Tuning a helical minibinder against Rae1

The target is a Rae1 homolog from bony fish (Osteoglossocephalai), part of a family known for its role in mRNA export. The site is mostly strands and loops, with hydrophobic patches set among charged side chains.

Target sequence: MSLFGANTGFGTGGTGVFGSTTTDSHNPMKDVEVTSPPDDSISCLAFSPPTMPGNFLIGGSWANDVRCWEVQDNGQTVPKAQQMHTGPVLDACWSDDGSKVFTASCDKTAKMWDLNSNQAMQIAQHDGPIKAIHWIKAPNYSCIMTGSWDKTLKFWDTRSPNPMMSLQMPERCYCADVVYPMAVVATAERGLIVYQLENQPSEFRRIDSPLKHQVNRLK

The starting binder has 69 residues and two helices: GRRRRRRRFFFSIRKVRDEFRKFINYLVHRFLENDGNDDDLLEKLVLAMLAFRAIYTYFYAEMYFIFRR

Predicted starting complex, target first:
Amino acid sequence: MSLFGANTGFGTGGTGVFGSTTTDSHNPMKDVEVTSPPDDSISCLAFSPPTMPGNFLIGGSWANDVRCWEVQDNGQTVPKAQQMHTGPVLDACWSDDGSKVFTASCDKTAKMWDLNSNQAMQIAQHDGPIKAIHWIKAPNYSCIMTGSWDKTLKFWDTRSPNPMMSLQMPERCYCADVVYPMAVVATAERGLIVYQLENQPSEFRRIDSPLKHQVNRLK
Amino acid sequence: GRRRRRRRFFFSIRKVRDEFRKFINYLVHRFLENDGNDDDLLEKLVLAMLAFRAIYTYFYAEMYFIFRR
Repeated sequence: MSLFGANTGFGTGGTGVFGSTTTDSHNPMKDVEVTSPPDDSISCLAFSPPTMPGNFLIGGSWANDVRCWEVQDNGQTVPKAQQMHTGPVLDACWSDDGSKVFTASCDKTAKMWDLNSNQAMQIAQHDGPIKAIHWIKAPNYSCIMTGSWDKTLKFWDTRSPNPMMSLQMPERCYCADVVYPMAVVATAERGLIVYQLENQPSEFRRIDSPLKHQVNRLK
Repeated sequence: GRRRRRRRFFFSIRKVRDEFRKFINYLVHRFLENDGNDDDLLEKLVLAMLAFRAIYTYFYAEMYFIFRR
């Protein structure tokens, strides 16, 4: 895939600022995707970190697209960029400095999106949909954590196609959050698993949730 | 009118998210300084993190839809 405007004349899939618009003009399947209800199309949102100038919002959709808007001081949003997966986008996050956006999809992949160049590349692969994605900034390392319906939690160096680490979970990932040095994953069957992230990730504790209804509502 | 109300709500929710994350970060570090032995605090902390994430996503999805009009 070309790194610059893949759909503007290089004959590769659309990853540019207006890639979907140039590939969409004659595609009946794209017309169907555009007519999806807005509420049904939004699956995840991520604000830019406070370390970044400006106020940007990432939205992923059930219609396979990831969009970036600038949110201006007057509250209006300005479309800035767009990327595509080949399946619904389920989660997104920013690197701590705001230079990269990471997206996770039902297409079993995660992508790293460089907003300056508007280039995206696959950085993670699972055997099932990726339901959660989080950037981890530790004092001595940085990585991407992906939680999947394939019952694994994987950690990636964005420079390598293989995971740094893969941890087996007893059930599918429903959601996750990270506050270094702690990561938390909610799994199917009312599971809550706490991981510690110092040195290398490992399971710290499993919690038998007395509030199983609240965990289910989080989905 | 409605545009002004949407702007204030949108920015307020982002600010609330940022303050919540700071508070959670403080509590995580306090939990770890206590050798990780406060199971009640850990459970409340985990559930608060996950509950806020779900509520936050829902509110922003609603605002995005209204905002497009």

Every structure and effect described here comes from computer prediction, not measurement. Each variant is made from the running best and compared with it.

We begin with p.Leu50Phe/p.Tyr64Trp in the binder's second helix. Leu50 rests on target Ala176 and Val184, and Tyr64 on target Ile42 and Trp69. Compared with the starting design, the pair produces equivalent predicted binding. Phe50 extends to target Cys175, Val185, Ala186 and Leu192, while Trp64 loses Trp69, so the effects may cancel. Neither mutation is kept.

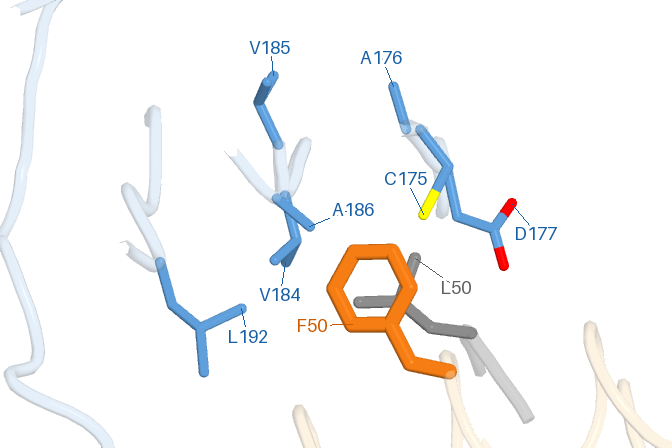
Binder p.Leu50Phe, old side chain gray and new orange, with target residues including Ala176, Val184 and Leu192 in blue. Here and below, any dashes link polar atoms that lie close in one sampled model; only those that persist from model to model count as bonds in the text.

In p.Phe31Tyr/p.Glu43Leu, first-helix Phe31 starts against target Phe204, and second-helix Glu43 grazes target Ile207 through Pro210. Binding is predicted to get neither stronger nor weaker. Leu43 settles on Ile207 and Pro210, but Tyr31 only brushes Phe204, perhaps trading one hydrophobic contact for another. The starting design stays.

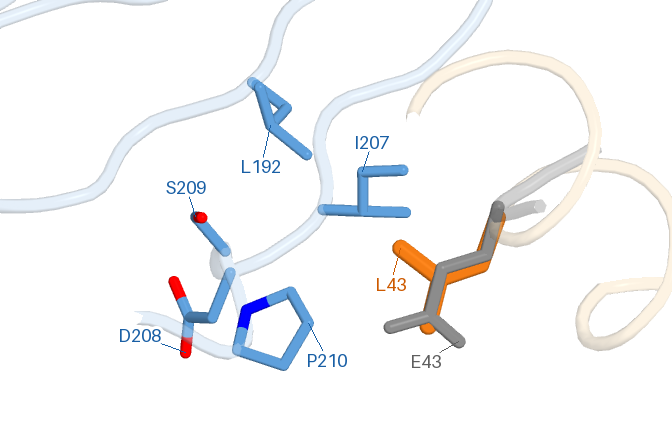
Binder p.Glu43Leu beside target Ile207 and Pro210.

With p.Glu43Tyr, that lightly engaged glutamate changes alone. Modeling suggests that the binder retains its affinity. Tyr43 meets target Leu192, Ile207 and Leu218, but the added packing brings no evident benefit and is not kept.

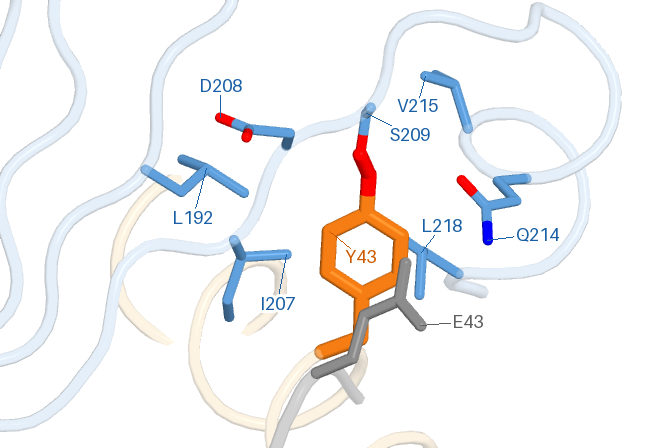
Binder p.Glu43Tyr among target Leu192, Ile207 and Leu218.

Next, p.Leu32Phe replaces a first-helix leucine lying against target Pro181. Affinity is estimated to be higher than that of the running best. Phe32 touches both Pro181 and target Met182, and the binder shifts, taking its Phe10 off target Leu57. The broader ring probably covers this nonpolar patch better. This variant becomes the running best.

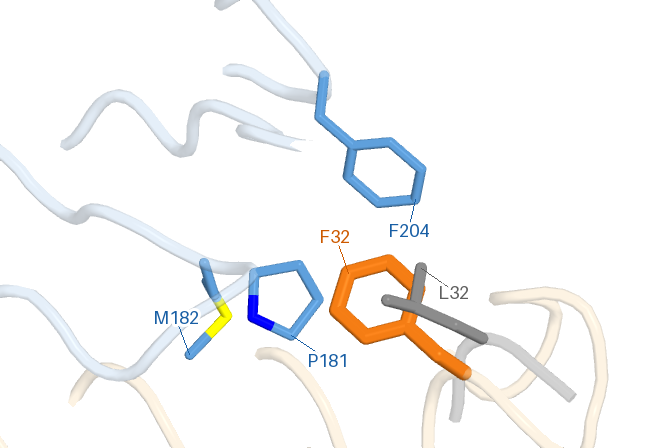
Binder p.Leu32Phe with target Pro181, Met182 and Phe204.

The mutation p.Phe65His alters a second-helix residue with no lasting target contact. The predicted verdict is neutral. Histidine finds no partner either, which may explain the indifference, and Phe65 stays.

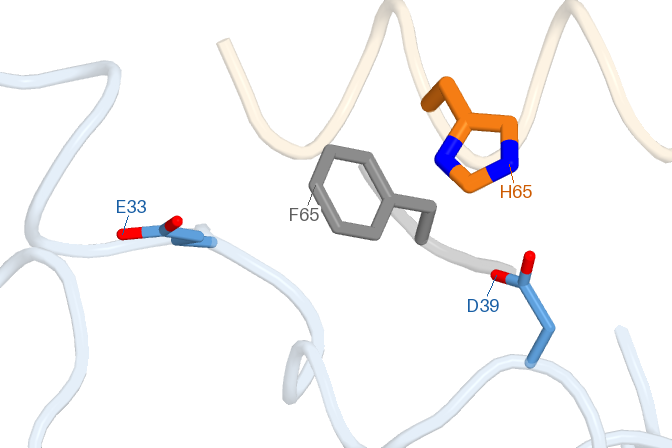
Binder p.Phe65His with target Glu33 and Asp39.

Early in the second helix, p.Leu42Val shortens a side chain nestled against target Val194, Phe204 and Arg205. Compared with the running best, it produces looser predicted binding. Valine only skims the surface, and binder Met49 loses target Met182. Leucine's extra reach seems to matter, and it stays.

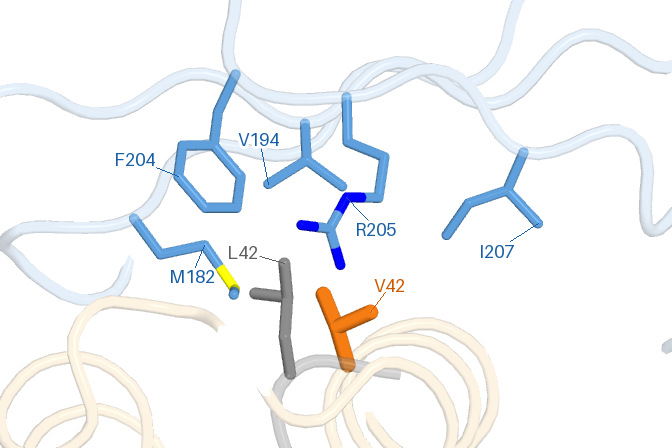
Binder p.Leu42Val facing target Val194, Phe204 and Arg205.

Now p.Glu43Leu appears alone, removing a glutamate that in the running best hydrogen-bonds to target His213. Binding is expected to stay essentially unchanged. Leu43 touches target Ile207 while binder Val46 leaves it, so the new packing may merely offset what is lost. Glu43 remains.

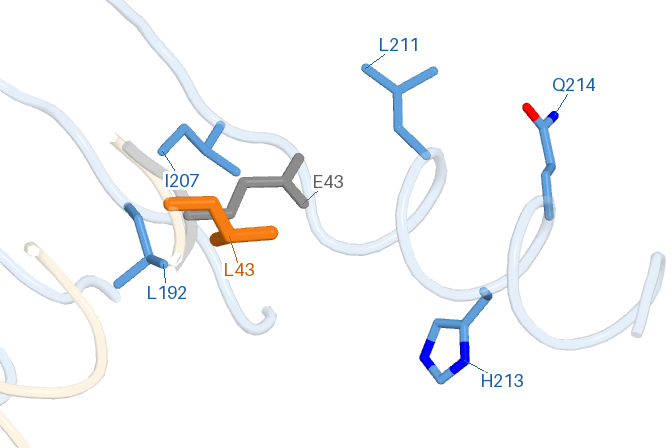
Binder p.Glu43Leu near target Ile207 and His213.

Farther along that helix, p.Tyr60Arg replaces a ring resting on target Leu45. Modeling suggests that the binder loses affinity. Arg60 still reaches Leu45, but binder Arg14 slips off target Phe47. A flexible, charged side chain probably suits this hydrophobic patch less well, and Tyr60 is retained.

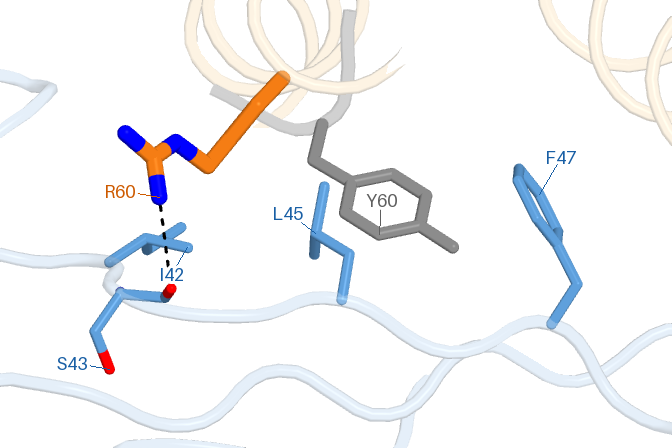
Binder p.Tyr60Arg with target Ile42, Leu45 and Phe47.

Near the binder's N-terminus, p.Arg3Leu changes an arginine that just brushes target Gln76. Estimated affinity is higher than that of the running best. Leu3 has no stable contact in this model, though binder Leu42 picks up target Ile207. The local contacts do not explain the gain. The mutation is carried forward alongside Phe32.

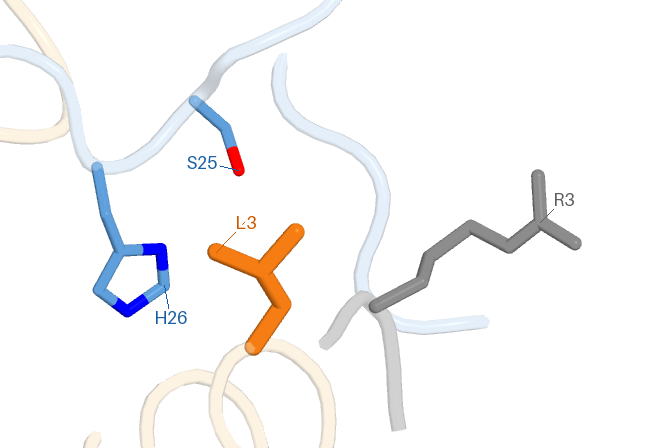
Binder p.Arg3Leu with target Ser25 and His26, the old binder overlaid on the new pose.

The pair p.Leu3Asn/p.Leu42Trp changes the unengaged Leu3 together with Leu42, which sits on target Val194, Arg205 and Ile207. The predicted verdict is a large loss. The binder cannot be placed reliably, so there are no new contacts to read. Tryptophan may be too bulky here, but neither mutation can be blamed alone. Both are dropped.

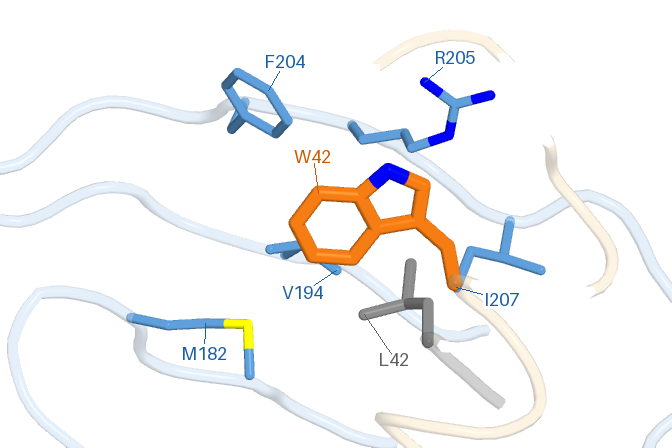
Binder p.Leu42Trp with target Val194, Arg205 and Ile207.

In the second helix, p.Ala61Gln lengthens a small residue touching target Ile42. This produces computed binding equivalent to the running best. Gln61 only grazes target Ser41 and Ile42, apparently tolerated without adding anything, so Ala61 stays.

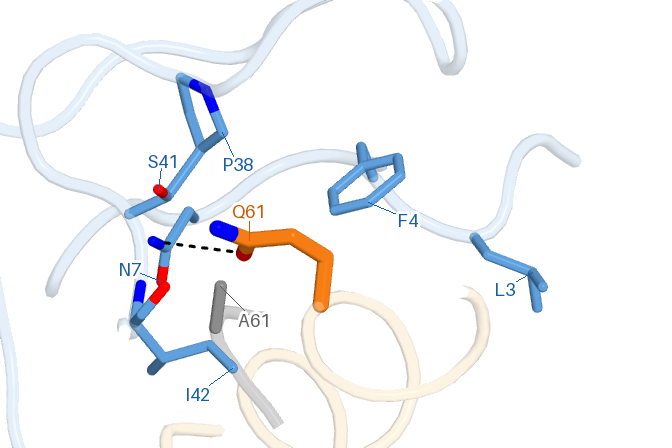
Binder p.Ala61Gln near target Ser41 and Ile42.

In the first helix, p.Phe10Lys replaces a ring set against target Phe47 and Val71. The predicted effect is that binding gets weaker. Lys10 hydrogen-bonds to the backbone of target Gln72, and as the binder shifts, its Arg7 and Phe11 lose target Gly75 and Asn55, respectively. The polar bond seems poor compensation for hydrophobic packing, and Phe10 stays.

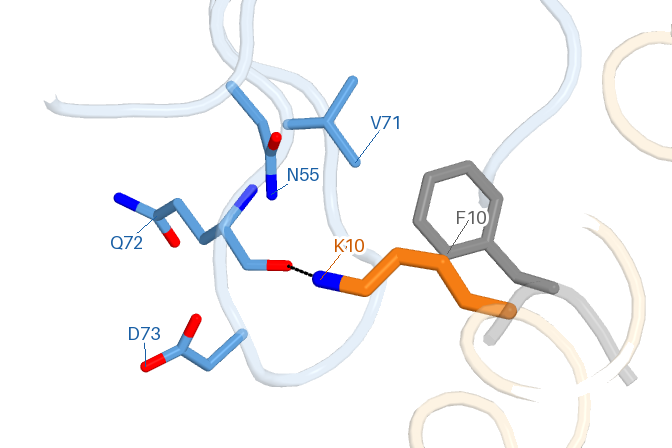
Binder p.Phe10Lys with target Val71 and Gln72, the old binder overlaid on the new pose.

With p.Leu47Glu, a charge replaces a second-helix leucine leaning on target Leu211. Modeling suggests that affinity is retained. Glu47 hydrogen-bonds to target Ser209, so this position appears to accept either chemistry. The running best is unchanged.

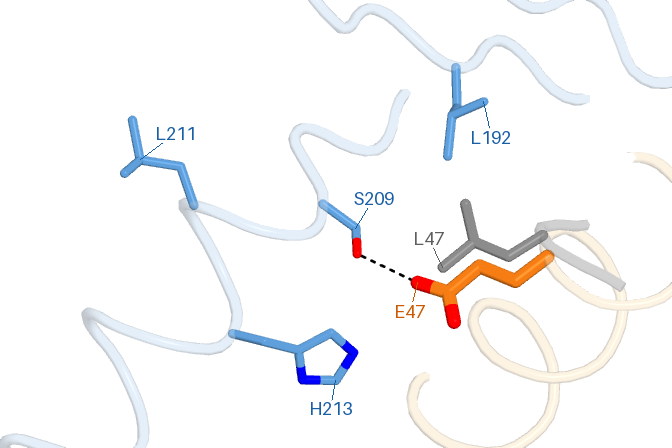
Binder p.Leu47Glu beside target Ser209 and Leu211.

The mutation p.Glu62Tyr affects a second-helix residue without a steady target partner. Affinity is estimated to be lower than that of the running best. Tyr62 has no partner either, although the binder shifts and its Glu43 leaves target Ile207. The contacts offer no clear explanation, and Glu62 stays.

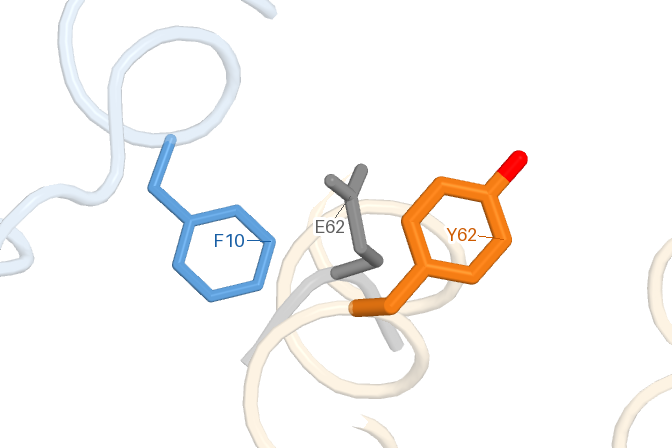
Binder p.Glu62Tyr with the target's Phe10, the old binder overlaid on the new pose.

Next, p.Glu43Asp shortens the glutamate that now rests on target Ile207. The computed verdict is neutral. Asp43 scarcely reaches Ile207, suggesting that this contact contributes little. The mutation is not kept.

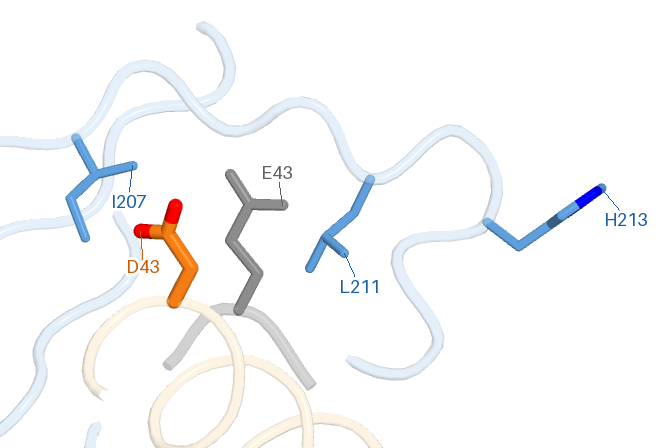
Binder p.Glu43Asp near target Ile207, Leu211 and His213.

With p.Phe10His, a smaller, more polar ring replaces the one contacting target Phe47 and Val71. This produces looser predicted binding than the running best. His10 holds only Val71, while binder Phe11 loses target Asn55 and Val71, and binder Arg14 loses Phe47. As with lysine, reduced hydrophobic coverage is the likely cause, and phenylalanine remains.

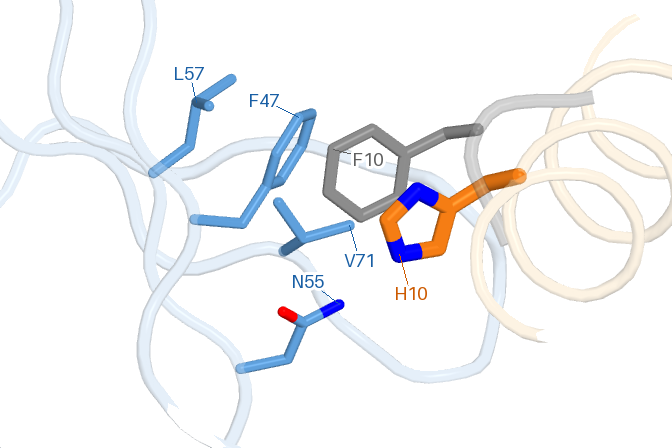
Binder p.Phe10His facing target Phe47 and Val71.

The pair p.Tyr58Leu/p.Met63Phe changes two second-helix residues, neither in steady contact with the target. The expected effect is that binding gets stronger. Leu58 remains unengaged, while Phe63 lies on target Leu45 and Leu57. The binder shifts so that its Tyr60 gains target Ile42, and its Tyr64 meets target Pro38 and hydrogen-bonds to target Asp40. A ring covering those leucines is a plausible reason, but neither mutation is tested alone. Both are kept.

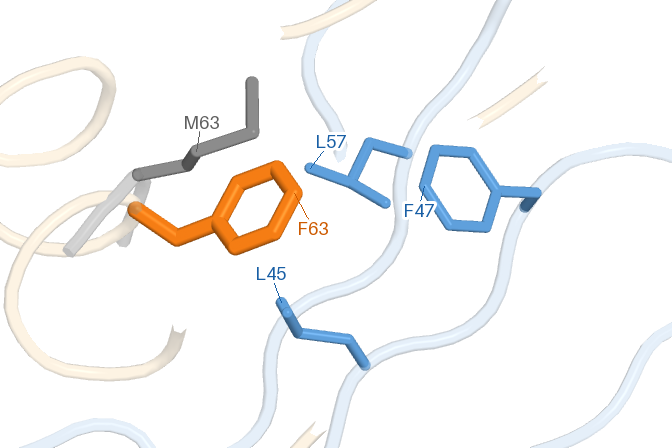
Binder p.Met63Phe with target Leu45, Phe47 and Leu57.

The overall best design carries p.Arg3Leu/p.Leu32Phe/p.Tyr58Leu/p.Met63Phe. It is predicted to bind far better than the starting design, and its interface is modeled with confidence.

Final sequence: GRLRRRRRFFFSIRKVRDEFRKFINYLVHRFFENDGNDDDLLEKLVLAMLAFRAIYTLFYAEFYFIFRR

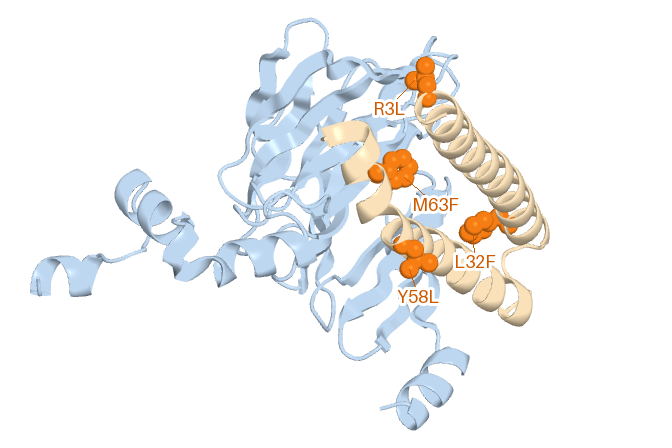
The whole final complex, target pale blue and binder pale orange, with side chains that differ from the start as orange spheres.

The predictions favor a binder that covers two hydrophobic regions of Rae1. Around target Leu45, Phe47, Leu57 and Val71, the best design uses the aromatic rings of binder Phe10, Tyr60 and Phe63, the last introduced together with Leu58. Across target Pro181, Met182, Val184, Val194 and Ile207, the predictions favor phenylalanine at binder position 32 and a leucine-sized side chain at 42, with binder Val46 and Met49 packed alongside.

Salt bridges complete the modeled interface, joining binder Arg21, Asp39 and Arg53 to target Asp177, Arg205 and Asp91, respectively, though no variant tests them. Binder Leu3, which in the final model rests on target Asn74 through Gln76, is favored over arginine, and Glu62 over tyrosine, both for uncertain reasons.

In the binder, the predictions argue against polar replacements at position 10, arginine at 60, valine at 42, and tryptophan at 42 combined with asparagine at 3. Positions 43, 47, 61 and 65 tolerate the substitutions tried without benefiting, so an extra contact is not by itself a reason to expect tighter binding.